Editing a nanobody against a Rhizobium YraN family protein

The starting design is a 119-residue nanobody that sits across helices and strands of its target, a YraN family protein from an unclassified Rhizobium. All structures and binding outcomes here are computed predictions, not measurements.

Target: MTAPSRDRRRAFFRGHVAEHIAAFYLIAKGYRIMAMRYKTRSGEIDIIARKKDLAVFIEVKARASIEDGLNAVTAETQERIRRASDIWISRRPHPVDLGMRYDVLVVRPWRWPAHFISYF

Starting nanobody: QVQLVESGGGLVQAGGSLRLSCAASGSIIEYSNTGWYRQAPGKQRELVATINVGGGTDYADSVKGRFTISRDNAKNTVYLQMNSLKPEDTAVYYCRHTEAVDDSARRYWGQGTQVTVSS

Numbering runs sequentially along each chain, without an antibody scheme. The binder's CDR2 loop lies against the target helix carrying D86 and I89. N33 in CDR1 meets the target near V96, while CDR3 follows target residues 96 to 101 and forms salt bridges with K51, D53, D97 and R101. Each candidate edits the best binder so far, called the parent, and is compared with it.

The first candidate combines N33V in CDR1 with T98I in CDR3. N33 hydrogen-bonds to the target backbone at P95 and L98, and T98 does so at V96. When you put both edits into the binder, predicted affinity falls sharply. No reliable pose emerges. Neither new side chain can hydrogen-bond, which may matter beside exposed backbone, but their effects cannot be separated.

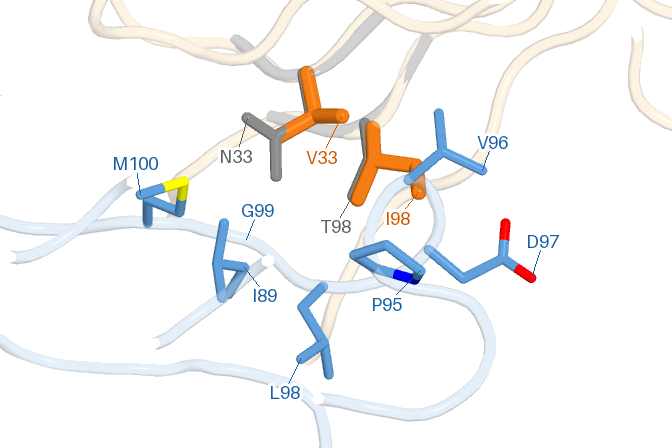
N33V and T98I overlaid on the parent's pose near target P95 to M100, with old side chains gray, new ones orange and target residues blue. In every panel, a dashed line is a polar contact in that particular model; the description keeps to bonds found in a majority of the models.

Next comes Y31N in CDR1, where the binder's tyrosine only grazes the target's M100. Assessed computationally, this candidate outperforms the parent and replaces it. The asparagine makes no lasting contact in this model, so the contacts do not explain the gain.

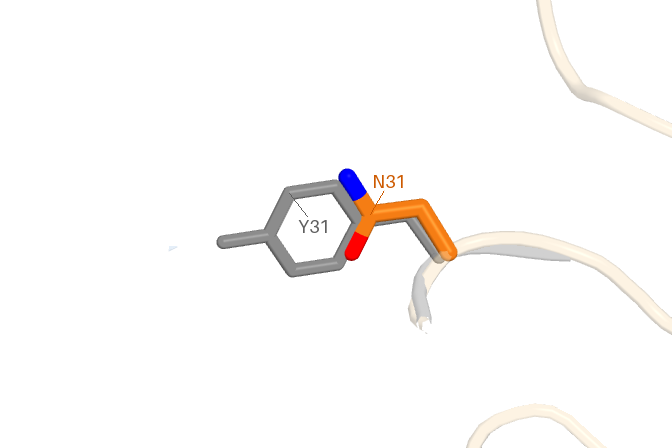
Y31N, with no target residue near enough to draw.

N33Y and R107K change the backbone-binding asparagine and a CDR3 arginine that pairs with the target's D53 and hydrogen-bonds to its D97 backbone. The result is likely a far poorer binder than the parent. Its placement is uncertain. Tyrosine may crowd the site, or lysine may fail to reproduce arginine's broad hydrogen bonding.

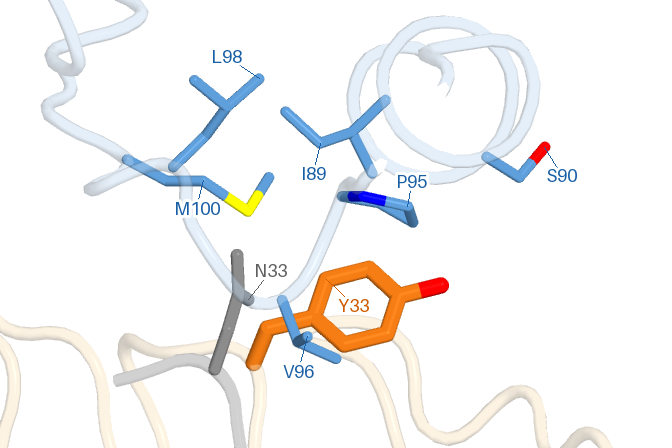
N33Y near target P95, V96, L98 and M100.

N33D, T98S and D103S alter both backbone-binding residues and a CDR3 aspartate that pairs with the target's K51 and R101. This variant's predicted affinity seems much lower than the parent's. The model finds no dependable pose. Plausibly, aspartate at 33 is ill suited to facing backbone carbonyls, and serine at 103 cannot replace the lost charge.

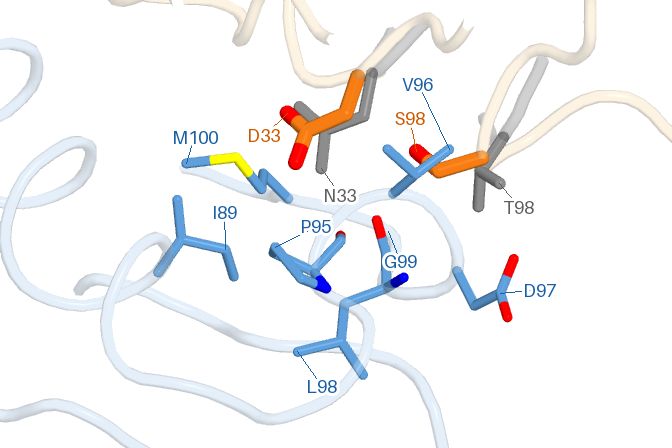
N33D and T98S overlaid on the parent's pose near target P95 to M100.

G55Y and G56I replace CDR2 glycines whose backbones hydrogen-bond to the target's D86. Here the edits greatly lower predicted binding. The bonds survive and I56 adds contact with the target's D86 and I87, so the contacts give no explanation. The loop may need backbone angles that glycine adopts most easily.

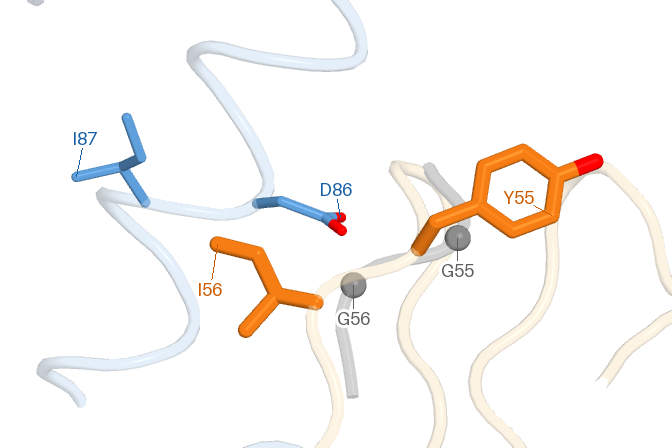
G55Y and G56I beside target D86 and I87.

The next candidate carries N33T, N52L and G54A. Beyond N33's backbone bonds, these involve N52's contact with the target's I89 and G54's backbone bond to its D86. With these edits in the binder, predicted affinity rises, and all three are carried forward. L52 spreads over the target's D86, I89 and S90, while A54 keeps its bond and reaches R82 and R83. T33 only rests against the target's V96, so the asparagine's bonds are dispensable in this setting. Fuller packing along the helix may explain the gain, though no edit is isolated.

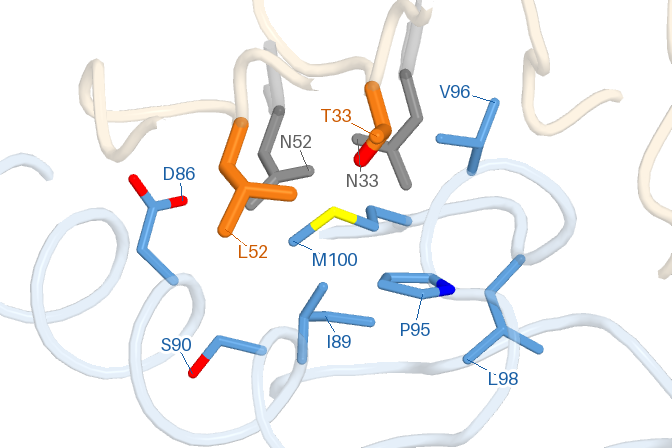
N33T and N52L near target D86, I89, S90 and V96.

G56R, A100W and R107Y change a glycine bonded to the target's D86, an alanine lying against its G99 and R101, and the arginine paired with its D53. On assessment, the binder is predicted to underperform the parent badly. It has no trustworthy pose. Added bulk and the removal of a salt-bridging charge are both possible causes.

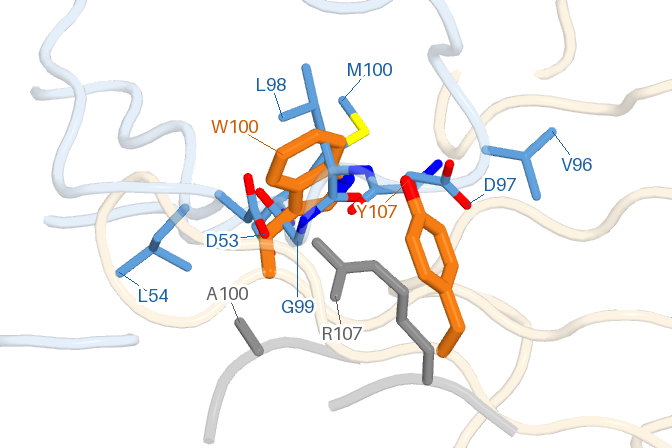
A100W and R107Y overlaid on the parent's pose near target D53, D97 and G99.

L52I and A54W revisit the CDR2 residues covering the target helix from R82 to S90. This is likely a much weaker binder than the parent. W54 gains a hydrogen bond to the target's Y102 but leaves R83, I52 loses S90, and the binder's V53 loses its hold on R82 and D86. The large ring or the branching close to the backbone may unseat the loop.

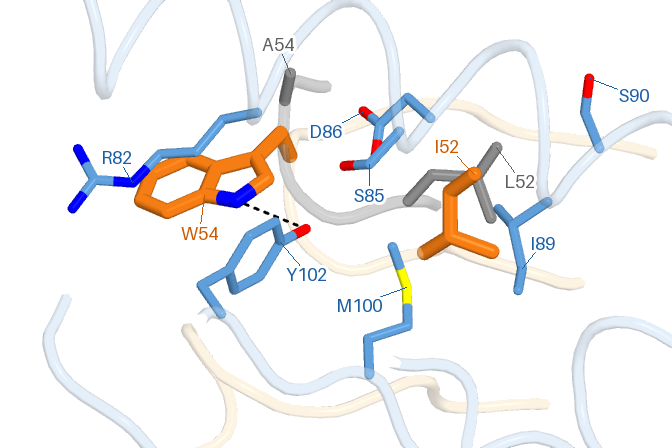
L52I and A54W near target R82, D86, I89 and Y102.

E30R changes a CDR1 glutamate with no lasting contact, and R96K a CDR3 arginine that touches the target's V96 and pairs with its D97. This variant's predicted affinity appears higher, and it becomes the parent. R30 forms a salt bridge with the target's E79, despite the like charge of R82 nearby, and K96 keeps the D97 bridge. The binder's N31 also gains a bond to the target's F120 backbone. The new charge pair is a plausible source of the gain.

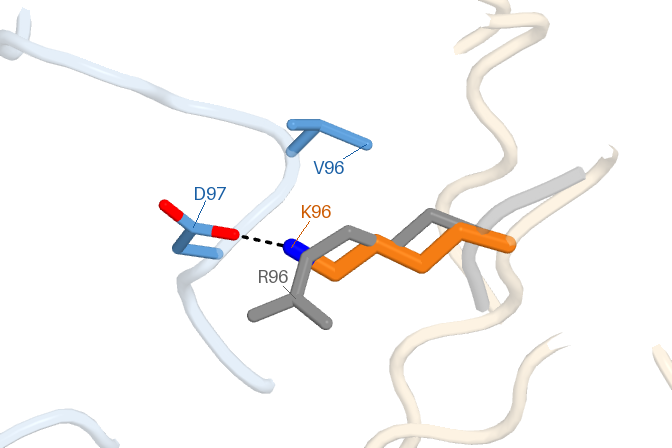
R96K beside target V96 and D97.

G35K and R107P replace a CDR1 glycine that skims the target's V96 and the arginine holding its D53 and D97. Here predicted binding drops steeply. K35 makes a new salt bridge with D97, but proline holds neither partner, and the binder's T98 loses its backbone bond. The added bridge apparently cannot make up for the disruption around it.

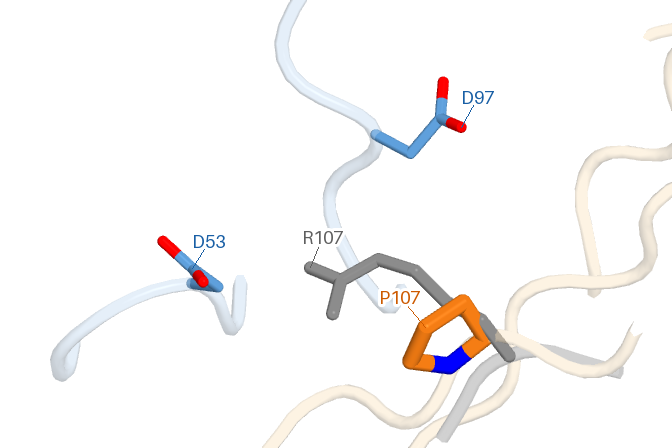
R107P near target D53 and D97.

T33Y and S104L alter the threonine against the target's V96 and a CDR3 serine at the fringe of its D53 and L54. When you introduce both, predicted affinity falls a long way. Y33 bonds to the target backbone at V96 and L98, but the binder's T98 loses its own bond to V96, and L104 adds little. The ring may be displacing a useful neighbour.

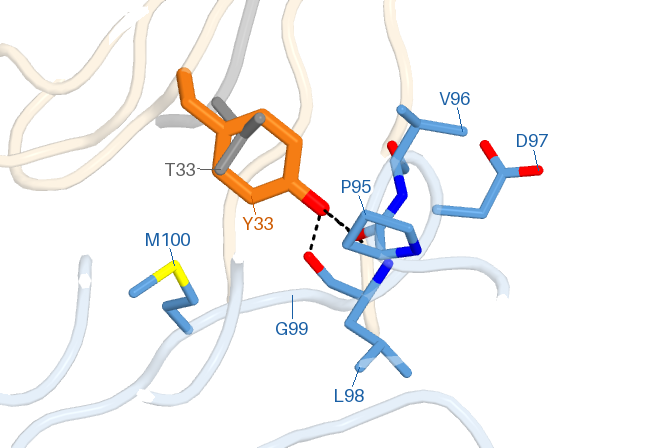
T33Y near target P95 to M100.

A100P, D102E and D103Y edit the CDR3 stretch beside the target's R101, where D102 bonds through its backbone and D103 engages the target's Y31, K51 and R101. Assessed in the model, the binder falls far short of the parent. E102 keeps the backbone bond and P100 still meets R101, but Y103 trades its polar partners for the target's I117. The binder's N31 loses contacts too. The missing negative charge is a likely contributor.

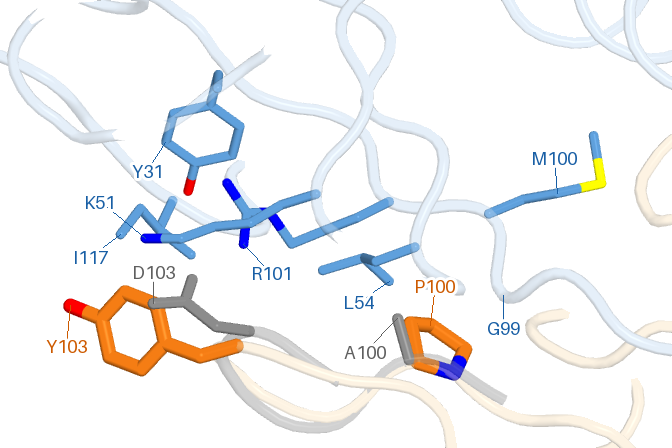
A100P and D103Y near target Y31, K51, R101 and I117.

G35F, L52I and K96S change the glycine near the target's V96, the leucine on its helix and the lysine paired with its D97. Together they likely make a far poorer binder than the parent. No convincing pose is found. Crowding at 35, altered packing at 52 or the missing charge at 96 could each be responsible.

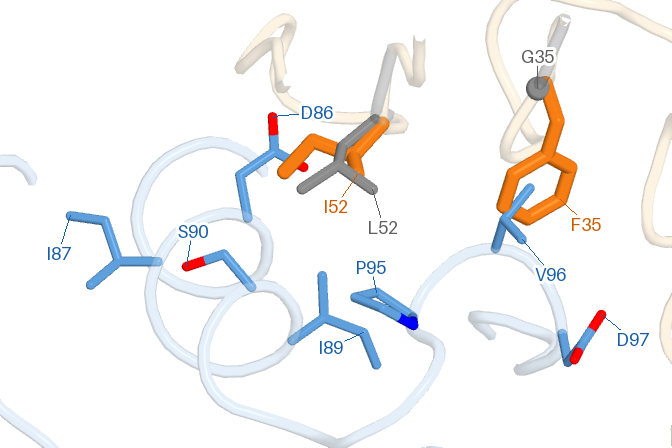
G35F and L52I overlaid on the parent's pose near target I89, S90 and V96.

R30K, T50L and E99P replace the arginine paired with the target's E79, a CDR2 threonine against its V96 and a CDR3 glutamate that brushes its G99. Seemingly, this variant's predicted affinity is far lower. The pose shifts, and none of the new residues keeps a stable contact. Lysine's shorter reach may matter, but so may the larger leucine or the rigid proline.

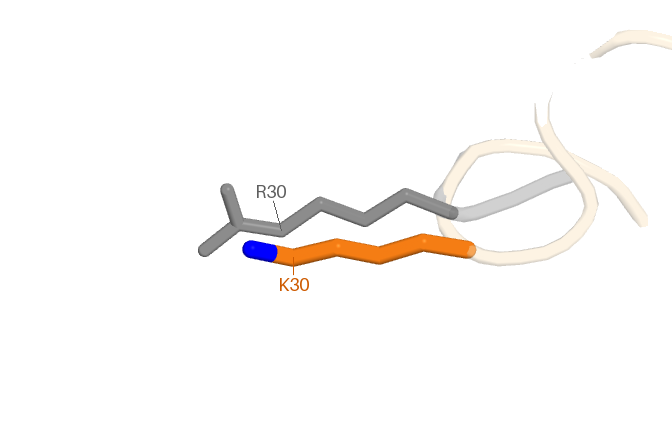
R30K with the parent overlaid on the candidate's pose, and no target residue near enough to draw.

R30N, A54R and S104D change that same arginine, the alanine against the target's R82, R83 and D86, and the serine near its D53. Here the edits lower predicted binding severely. N30 loses the E79 bridge, R54 brings positive charge close to the target's R83, and D104 no longer touches D53. Poorer charge matching is a reasonable inference.

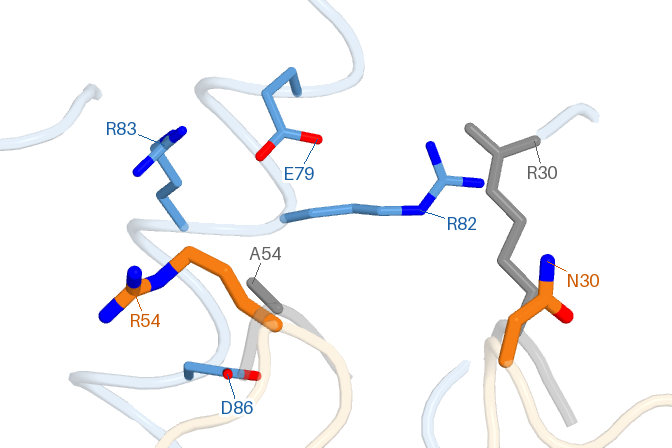
R30N and A54R near target E79, R82, R83 and D86.

K96R restores arginine where the binder's lysine pairs with the target's D97. With this edit in place, predicted affinity roughly holds, and the parent stays. Arginine makes the same bridge, so either positive residue seems to serve. This suggests that E30R supplied the earlier gain when it arrived with R96K.

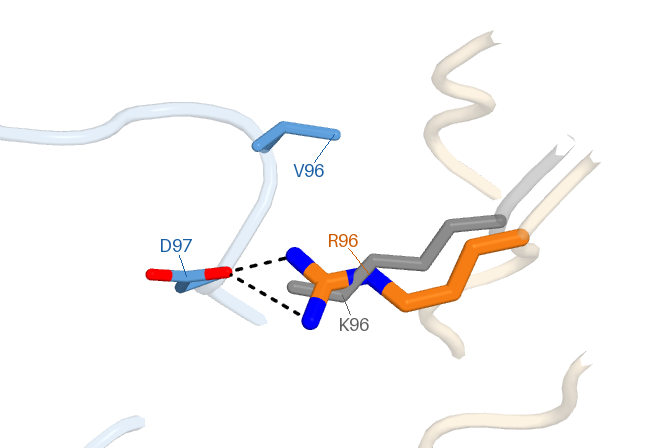
K96R beside target V96 and D97.

The best design overall carries E30R, Y31N, N33T, N52L, G54A and R96K. It is predicted to bind far better than the start, with a confidently modelled interface.

Final nanobody: QVQLVESGGGLVQAGGSLRLSCAASGSIIRNSTTGWYRQAPGKQRELVATILVAGGTDYADSVKGRFTISRDNAKNTVYLQMNSLKPEDTAVYYCKHTEAVDDSARRYWGQGTQVTVSS

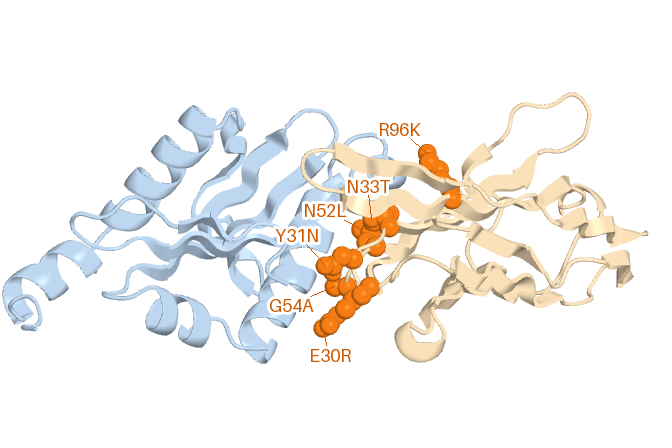
The final complex, with the target pale blue, the binder pale orange and side chains that differ from the start as orange spheres.

Against this target, the predictions favor matched charges: arginine at binder position 30 for the target's E79, lysine or arginine at 96 for its D97, aspartate at 103 for its K51 and R101, and arginine at 107 for its D53. On the helix around the target's D86, they favor leucine at binder position 52, alanine at 54 and glycines at 55 and 56, leaving the loop backbone to bond with D86. Compact threonines at binder positions 33 and 98 suit the stretch around the target's V96, and asparagine is preferred to tyrosine at 31.

The predictions argue against bulky side chains at binder positions 33, 35 and 54 to 56, positive charge beside the target's R83, and giving up existing salt bridges. Most of these preferences come from combined edits, so they are firmer for regions than for single residues.